# Shaping a minibinder for ureidoglycolate lyase

Ureidoglycolate lyase is a bacterial enzyme involved in purine breakdown. The site considered here is made mostly of loops and strands, with a surface rich in proline, glycine and small hydrophobic side chains.

Target sequence: MKTCRAHRGLGMVPQWYDVPVFYFSNPAAVVGDGDPVCAPAGSAALDYELELACVIGTAARNLPADDAALACVAGFTIMNDWSARDLQRAEMAVGLGPSKSKDFATSLGPGLVPFTALQPYYRDGRLHLTMTARVNGKEYSRGDAGSMYWTWPQLLAHASRDADLRPGDVLGSGTVGTGCILELTPEAVGGWLKPGDVVELEIEHLGVLRNPIVEQPG

The starting minibinder, 87 residues long: MRYKLILWKYEDLVVALVFGSNGRKIAFFFVGDNFQLADDGELIEISGVSSEAREESYRVFERYAGRELSDEEVRELIREILRIVRR

Here is the predicted structure of the unmutated complex.
């Protein structure tokens, strides 16, 4: 399973607006709804990332950047792009990243909603669905999945440029604005995530993706 | 090799993703009005899957979800699901 996603880089270099910035996730680190998640060893800055993701249902390559591209999509799900912000800062400082700051866990779920069921919310390449994140029952983030800079056809075209998309591949849209503690600031909320916390990501019509945070085993 | 299964249900649609602990070998099951199984470059498609077969497939997937699976268990899962959807 290949997981690709656009980076929502507010305040990034000018090139960010010319092409979607992509990186590949570690499919061996995918977990589902209800599964425990722990920070990498030595990290003290665990964060969530509230994302809408599509699941590929039909093999595709070199897709057009228009609505015809959506024919390859089986449906949509919630993605939590768990991030260790202290590790990420170190990786980005040397121009390598993100890799170890994100490859420890990715949550997907709680289910898959077919694109046909979401068609009423689809306009101009975007799905207008309310998104929220809660930590221990308290809402931290709220946004609209339709606020993404790149459209779904543009993301699909980029992800399939000279590369195969296969059934079961997952493509994330990038974190919605203020969809993580980093953007909110830890001081404005309950700090970075820690063992004992429960994170719930909710997207209208897709349900709730819930993961408890635990300590690394001994 | 060890595998995990993520099981999703939307109304009568059943979706299962199987992925390995080393990031290798992804199987994608889509069980709706039509059936699709994609793994490592192979694609099996079957038309006209009954609602009874979709429900039975879900119960089979439930037995494999939530635990680590061996290579043989993944092959057994594939065989069981194909038997159900081909009826």

Nothing here is measured in an experiment: both the structures and the effects on binding are computational predictions.

The binder meets the target with its strands. On strand 1, W8 lies against target T77 and the L108 to L112 loop, hydrogen bonding to the backbone of P110, while Y10 covers target V113, P114 and A117. Strand 2 brings L13 to target P114 and F19 to target M1 and V30. On strand 3, F28 meets target P167 and G168, and F30 meets target A74. On strand 4, Q36 hydrogen bonds to the backbone of target G57, and A38 touches target P167.

Each variant is built from and compared with the working design, meaning the best design so far.

## The aromatic residues and their neighbors

The first variant combines Y10->H and F19->Y, and is predicted to destabilize the complex. The smaller histidine keeps target V113 and P114 but misses A117, while Y19 trades target M1 for P27. Binder W8 also loses target T77 and G109, and Q36 loses its hydrogen bond. Reduced hydrophobic coverage may be the cost, though neither substitution can be singled out.

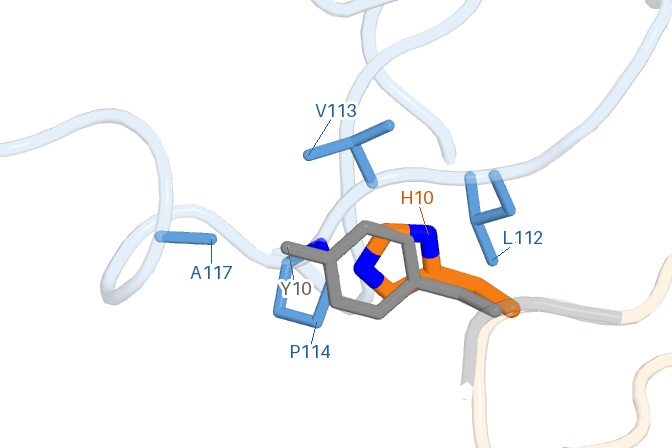
Y10->H beside target L112, V113, P114 and A117, with the old side chain gray, the new one orange and target residues blue. Here and below, any dashes link polar atoms that lie close in one sampled model; the text counts only contacts that most of the models share.

W8->H, on its own, is predicted to destabilize the complex severely. The binder can no longer be placed reliably on the target. Histidine is aromatic and can donate a hydrogen bond, but its small, polar ring probably cannot replace the broad indole spanning target T77 and the adjacent loop.

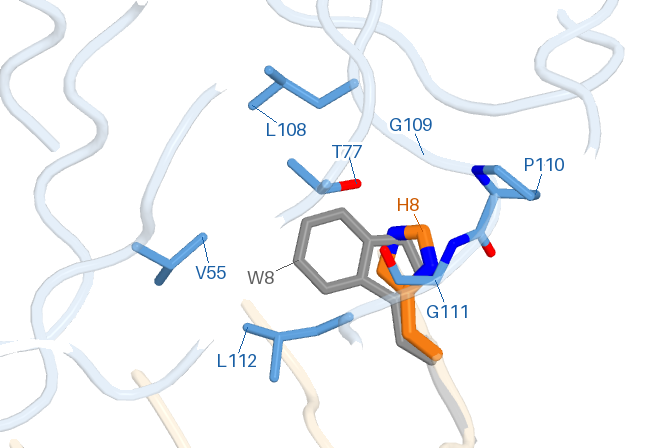
W8->H laid onto the earlier design's pose, with target V55, T77 and L108 through L112.

Pairing F19->I with Q36->F is predicted to be destabilizing. I19 keeps target V30 and exchanges M1 for P27. F36 cannot make glutamine's hydrogen bond to target G57 and finds no lasting contact to replace it. Binder L13 and F29 gain contacts, but these apparently do not offset the losses, which extend to W8 and F28.

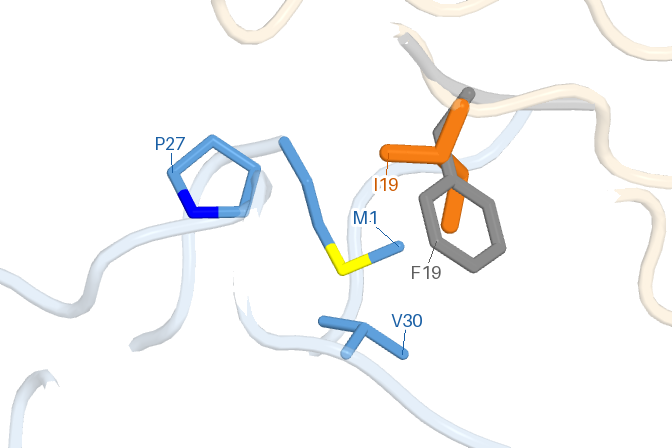
F19->I with target M1, P27 and V30.

L17->I leaves predicted stability essentially unchanged. This strand 2 leucine only grazes target M1 and G168, and isoleucine makes no consistent contact, so there seems to be little to lose. The working design keeps leucine.

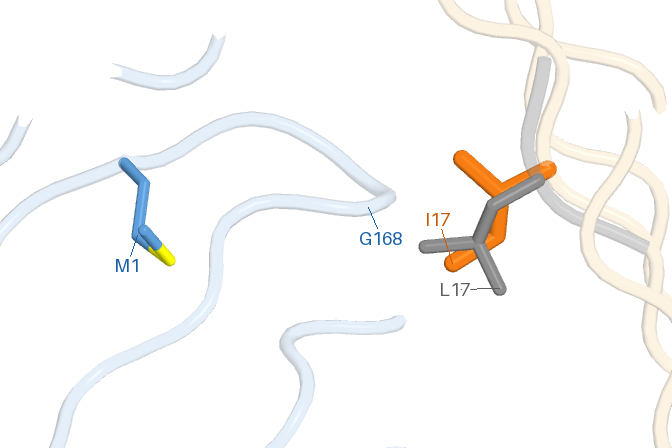
L17->I with target M1 and G168.

With F28->R, the prediction is a large destabilization. Phenylalanine rests against target P167 and G168, whereas the arginine variant has no dependable binding position. Aromatic rings suit proline and the exposed backbone of glycine, and a flexible, charged side chain is probably costly to bury there.

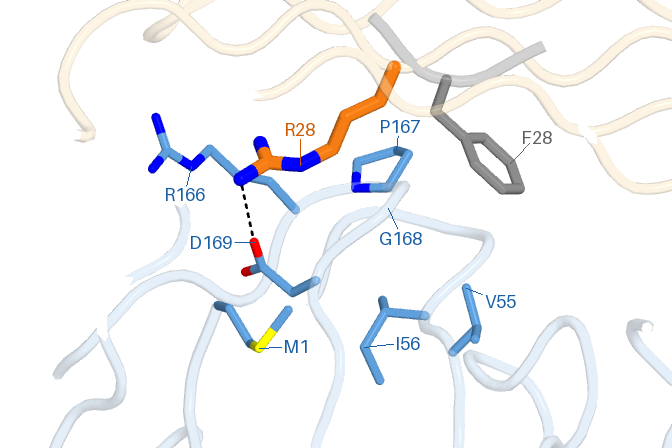
F28->R with target M1, V55, I56 and R166 through D169.

Together, L13->A and L17->A are predicted to destabilize the complex. Neither alanine keeps in touch with the target, so position 13 gives up target P114. Binder W8 and F30 lose some packing, although W8 gains a hydrogen bond to target T77 and I6 and F19 find new contacts. Trimming both leucines may remove too much nonpolar support from strand 2.

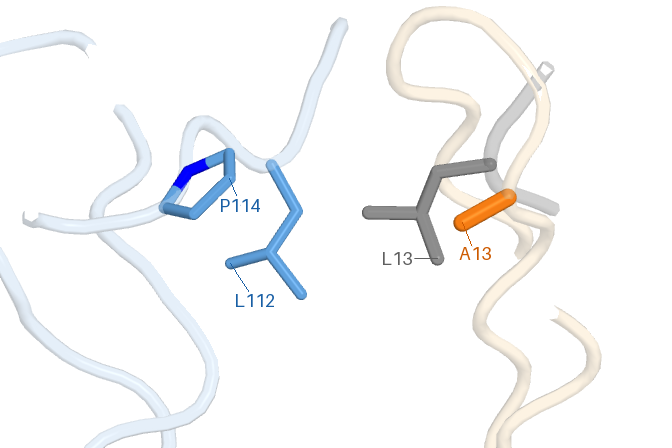
L13->A with target L112 and P114.

## Around target P167 and beyond the contact surface

L43->E is predicted to stabilize the complex. On strand 5, leucine has no regular target partner, while glutamate brushes target A59 and P167. Binder L17 also settles against target G168. A charged group may suit this edge of the interface, but such light contacts explain little. This variant replaces the start as the working design.

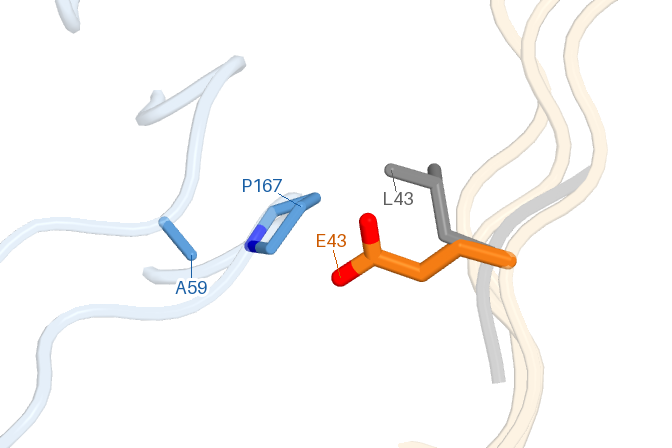
L43->E with target A59 and P167.

Combining L7->N with K25->L is predicted to destabilize the complex greatly, leaving its arrangement uncertain. Beforehand, L7 on strand 1 skims target P110, and K25 on strand 3 lies along target G168 and hydrogen bonds to the backbone of P167. Leucine's side chain cannot donate such a bond, and asparagine is often unfavorable in a strand, so either could be responsible.

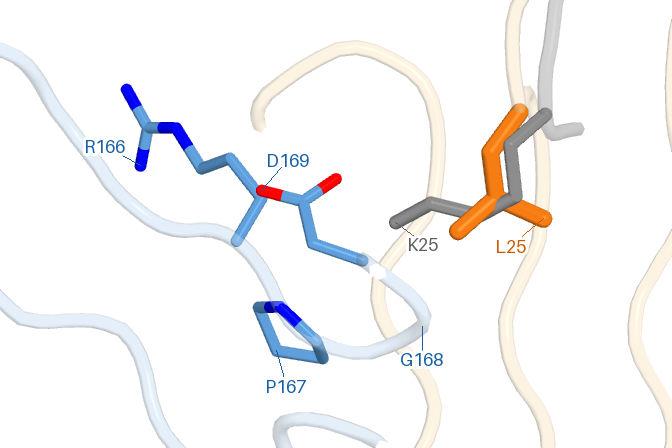
K25->L with target R166, P167, G168 and D169.

The variant carrying K9->R and A53->E is predicted to stabilize the complex substantially. Neither position, on strand 1 and helix 1 respectively, holds a target contact before or after. Elsewhere, binder F29 gains target G57 and A74, and W8 recovers its hydrogen bond to target P110, which is missing in the preceding working design. Meanwhile, W8 loses target V55, L17 loses target G168, and K25 loses its bond to target P167. The benefit may be indirect, as the contacts do not clearly explain it. Both substitutions are carried forward.

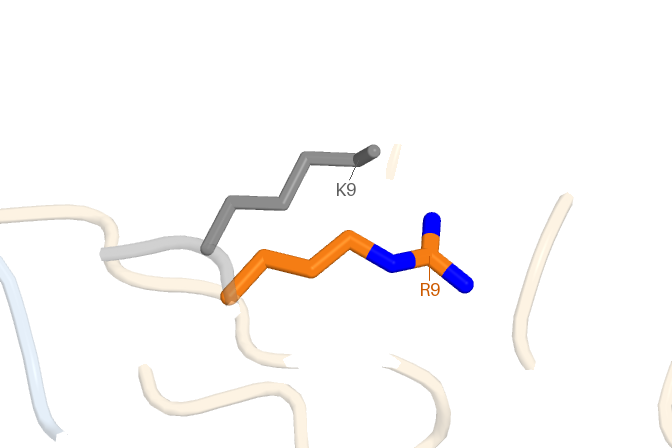
K9->R, with no target residue close enough to be drawn.

The reversal E43->L makes no appreciable difference to predicted stability. Glutamate now sits against target P167, which leucine meets only lightly. Its earlier advantage therefore seems to depend on the rest of the binder. E43 stays.

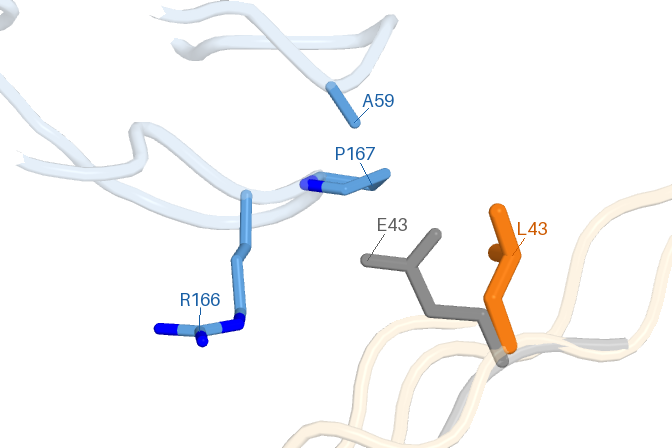
E43->L with target A59, R166 and P167.

E43->Q is also predicted to be neutral. Glutamine has nearly the same shape and preserves the contact with target P167, suggesting that a negative charge is unnecessary here, even with target R166 nearby. The working design is unchanged.

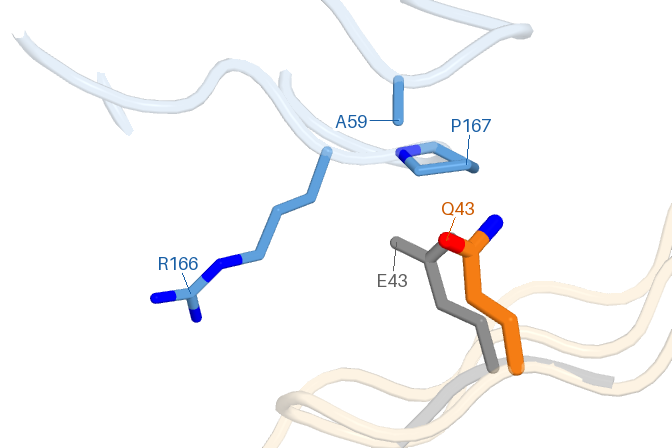
E43->Q with target A59, R166 and P167.

## The target loop from L108 to P114

Y10->M with G23->Y brings a large predicted destabilization. Methionine, like histidine earlier, holds target V113 and P114 but loses A117. On strand 3, Y23 reaches target P27 and A28, which glycine does not, yet binder L13 leaves target P114 and Q36 loses its hydrogen bond. The missing ring at position 10 or the new bulk at position 23 could be shifting the binder.

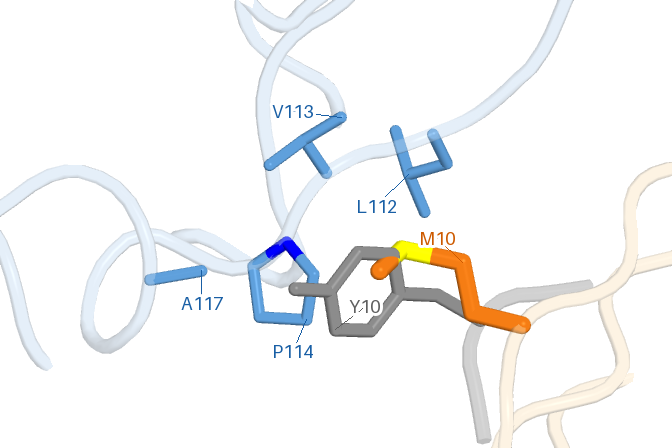
Y10->M with target L112, V113, P114 and A117.

W8->F and V15->L together are predicted to destabilize the complex sharply. Phenylalanine retains target G111 and L112 but gives up T77, L108, G109 and the hydrogen bond to P110. On strand 2, L15 keeps target L112 and adds V55, while binder L13 and F29 lose contacts. The smaller ring is a likely cause, although the larger leucine may contribute.

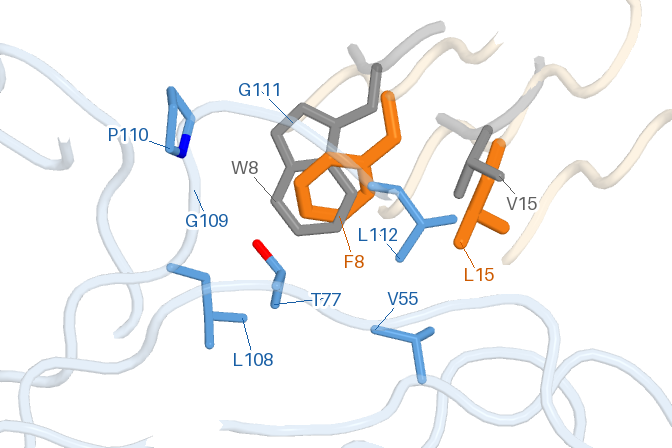
W8->F and V15->L with target V55, T77 and L108 through L112.

## Across the binder's sheet

The pair V31->K and Q36->L is predicted to stabilize the complex. Binder position 31, on strand 3, has no persistent target contact with either residue. L36 stays against target P167 but forfeits the hydrogen bond to G57, so that bond appears dispensable. Leucine may suit the nonpolar proline, or lysine may help the binder's own surface, but their effects cannot be separated. Both join the working design.

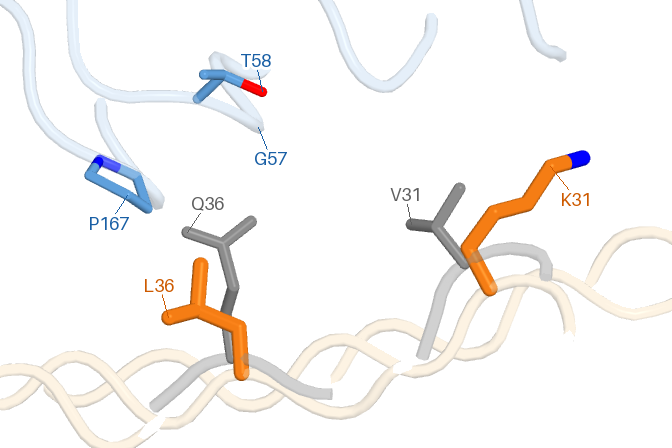
Q36->L and V31->K with target G57, T58 and P167.

For I6->L with L13->E, predicted stability is about the same. On strand 1, I6 lightly touches target V30, V31 and G32, whereas L6 leans on target L108. E13 preserves the contact with target P114, perhaps through the nonpolar stem that alanine lacks. Neither substitution is kept.

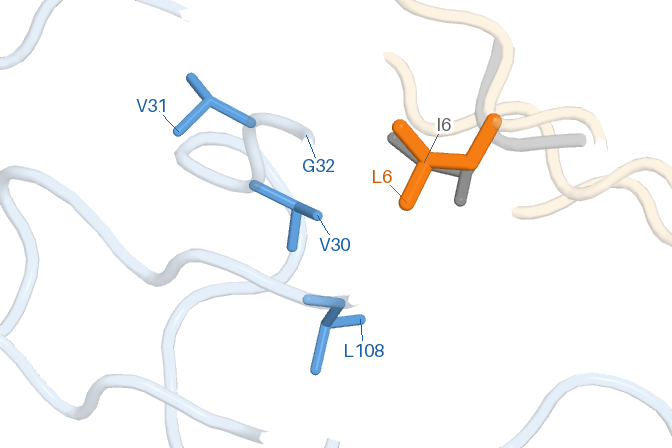
I6->L with target V30, V31, G32 and L108.

When I6->L is paired with W8->V, the variant is predicted to destabilize the complex. L6 again reaches target L108, but V8 keeps only target G111 and L112, losing T77, L108 and P110. Binder L13 gains target L112, and the salt bridge from binder K4 to target D35 disappears. Since I6->L is tolerated in the previous pairing, losing tryptophan is the likelier cause.

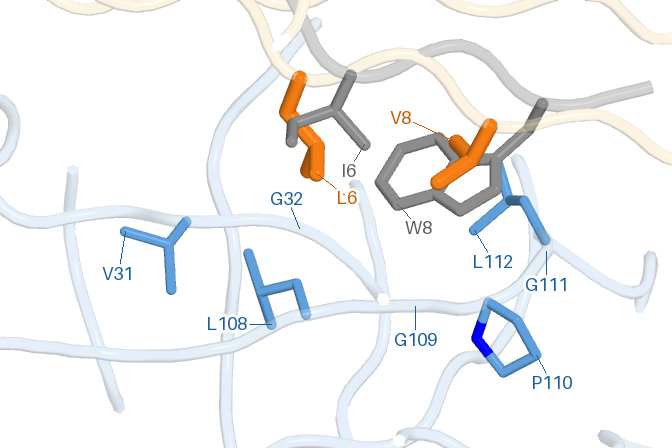
W8->V and I6->L with target V31, G32 and L108 through L112.

## The interface as a whole

The best design overall carries K9->R, V31->K, Q36->L, L43->E and A53->E, which together are predicted to stabilize the complex greatly relative to the start.

Final sequence: MRYKLILWRYEDLVVALVFGSNGRKIAFFFKGDNFLLADDGEEIEISGVSSEEREESYRVFERYAGRELSDEEVRELIREILRIVRR

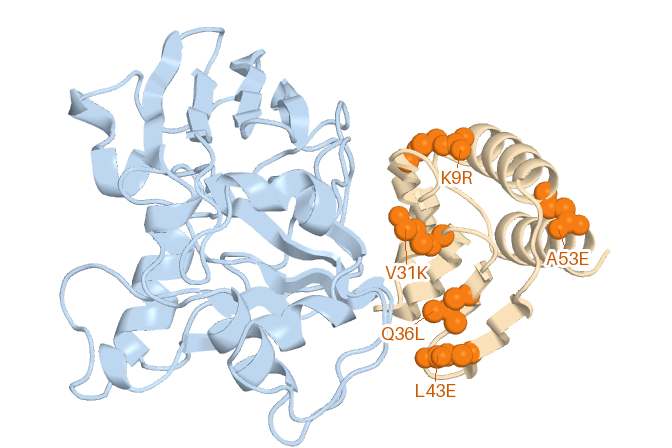
The final complex, with the target pale blue, the binder pale orange and side chains that differ from the start as orange spheres.

The predictions favor broad aromatic coverage of the target's loops. Binder W8 spans target T77, L108 and P110 through L112, and Y10 covers target V113, P114 and A117. Every variant replacing either fares worse, though only W8->H isolates the effect. Hydrophobic binder residues fill out the interface: V15 against target L112, F19 against target P27 and V30, and F29 across target V55, G57, A74, P167 and G168. Binder L36 and A38 also meet target P167.

Binder K4 and K25 add modelled salt bridges to target D35 and D169, respectively, and K25 hydrogen bonds to the backbone of target G168. The edges look more permissive. Binder position 43 accepts glutamate, glutamine or leucine once R9 and E53 are present, and position 13 may mainly need enough length to reach target P114.

The predictions argue against smaller side chains at binder position 8, alanines at both 13 and 17, and arginine at 28, at least in the starting design. They also suggest caution in replacing Y10 or K25. They favor preserving the aromatic contacts while varying positions at the rim of the interface and beyond it.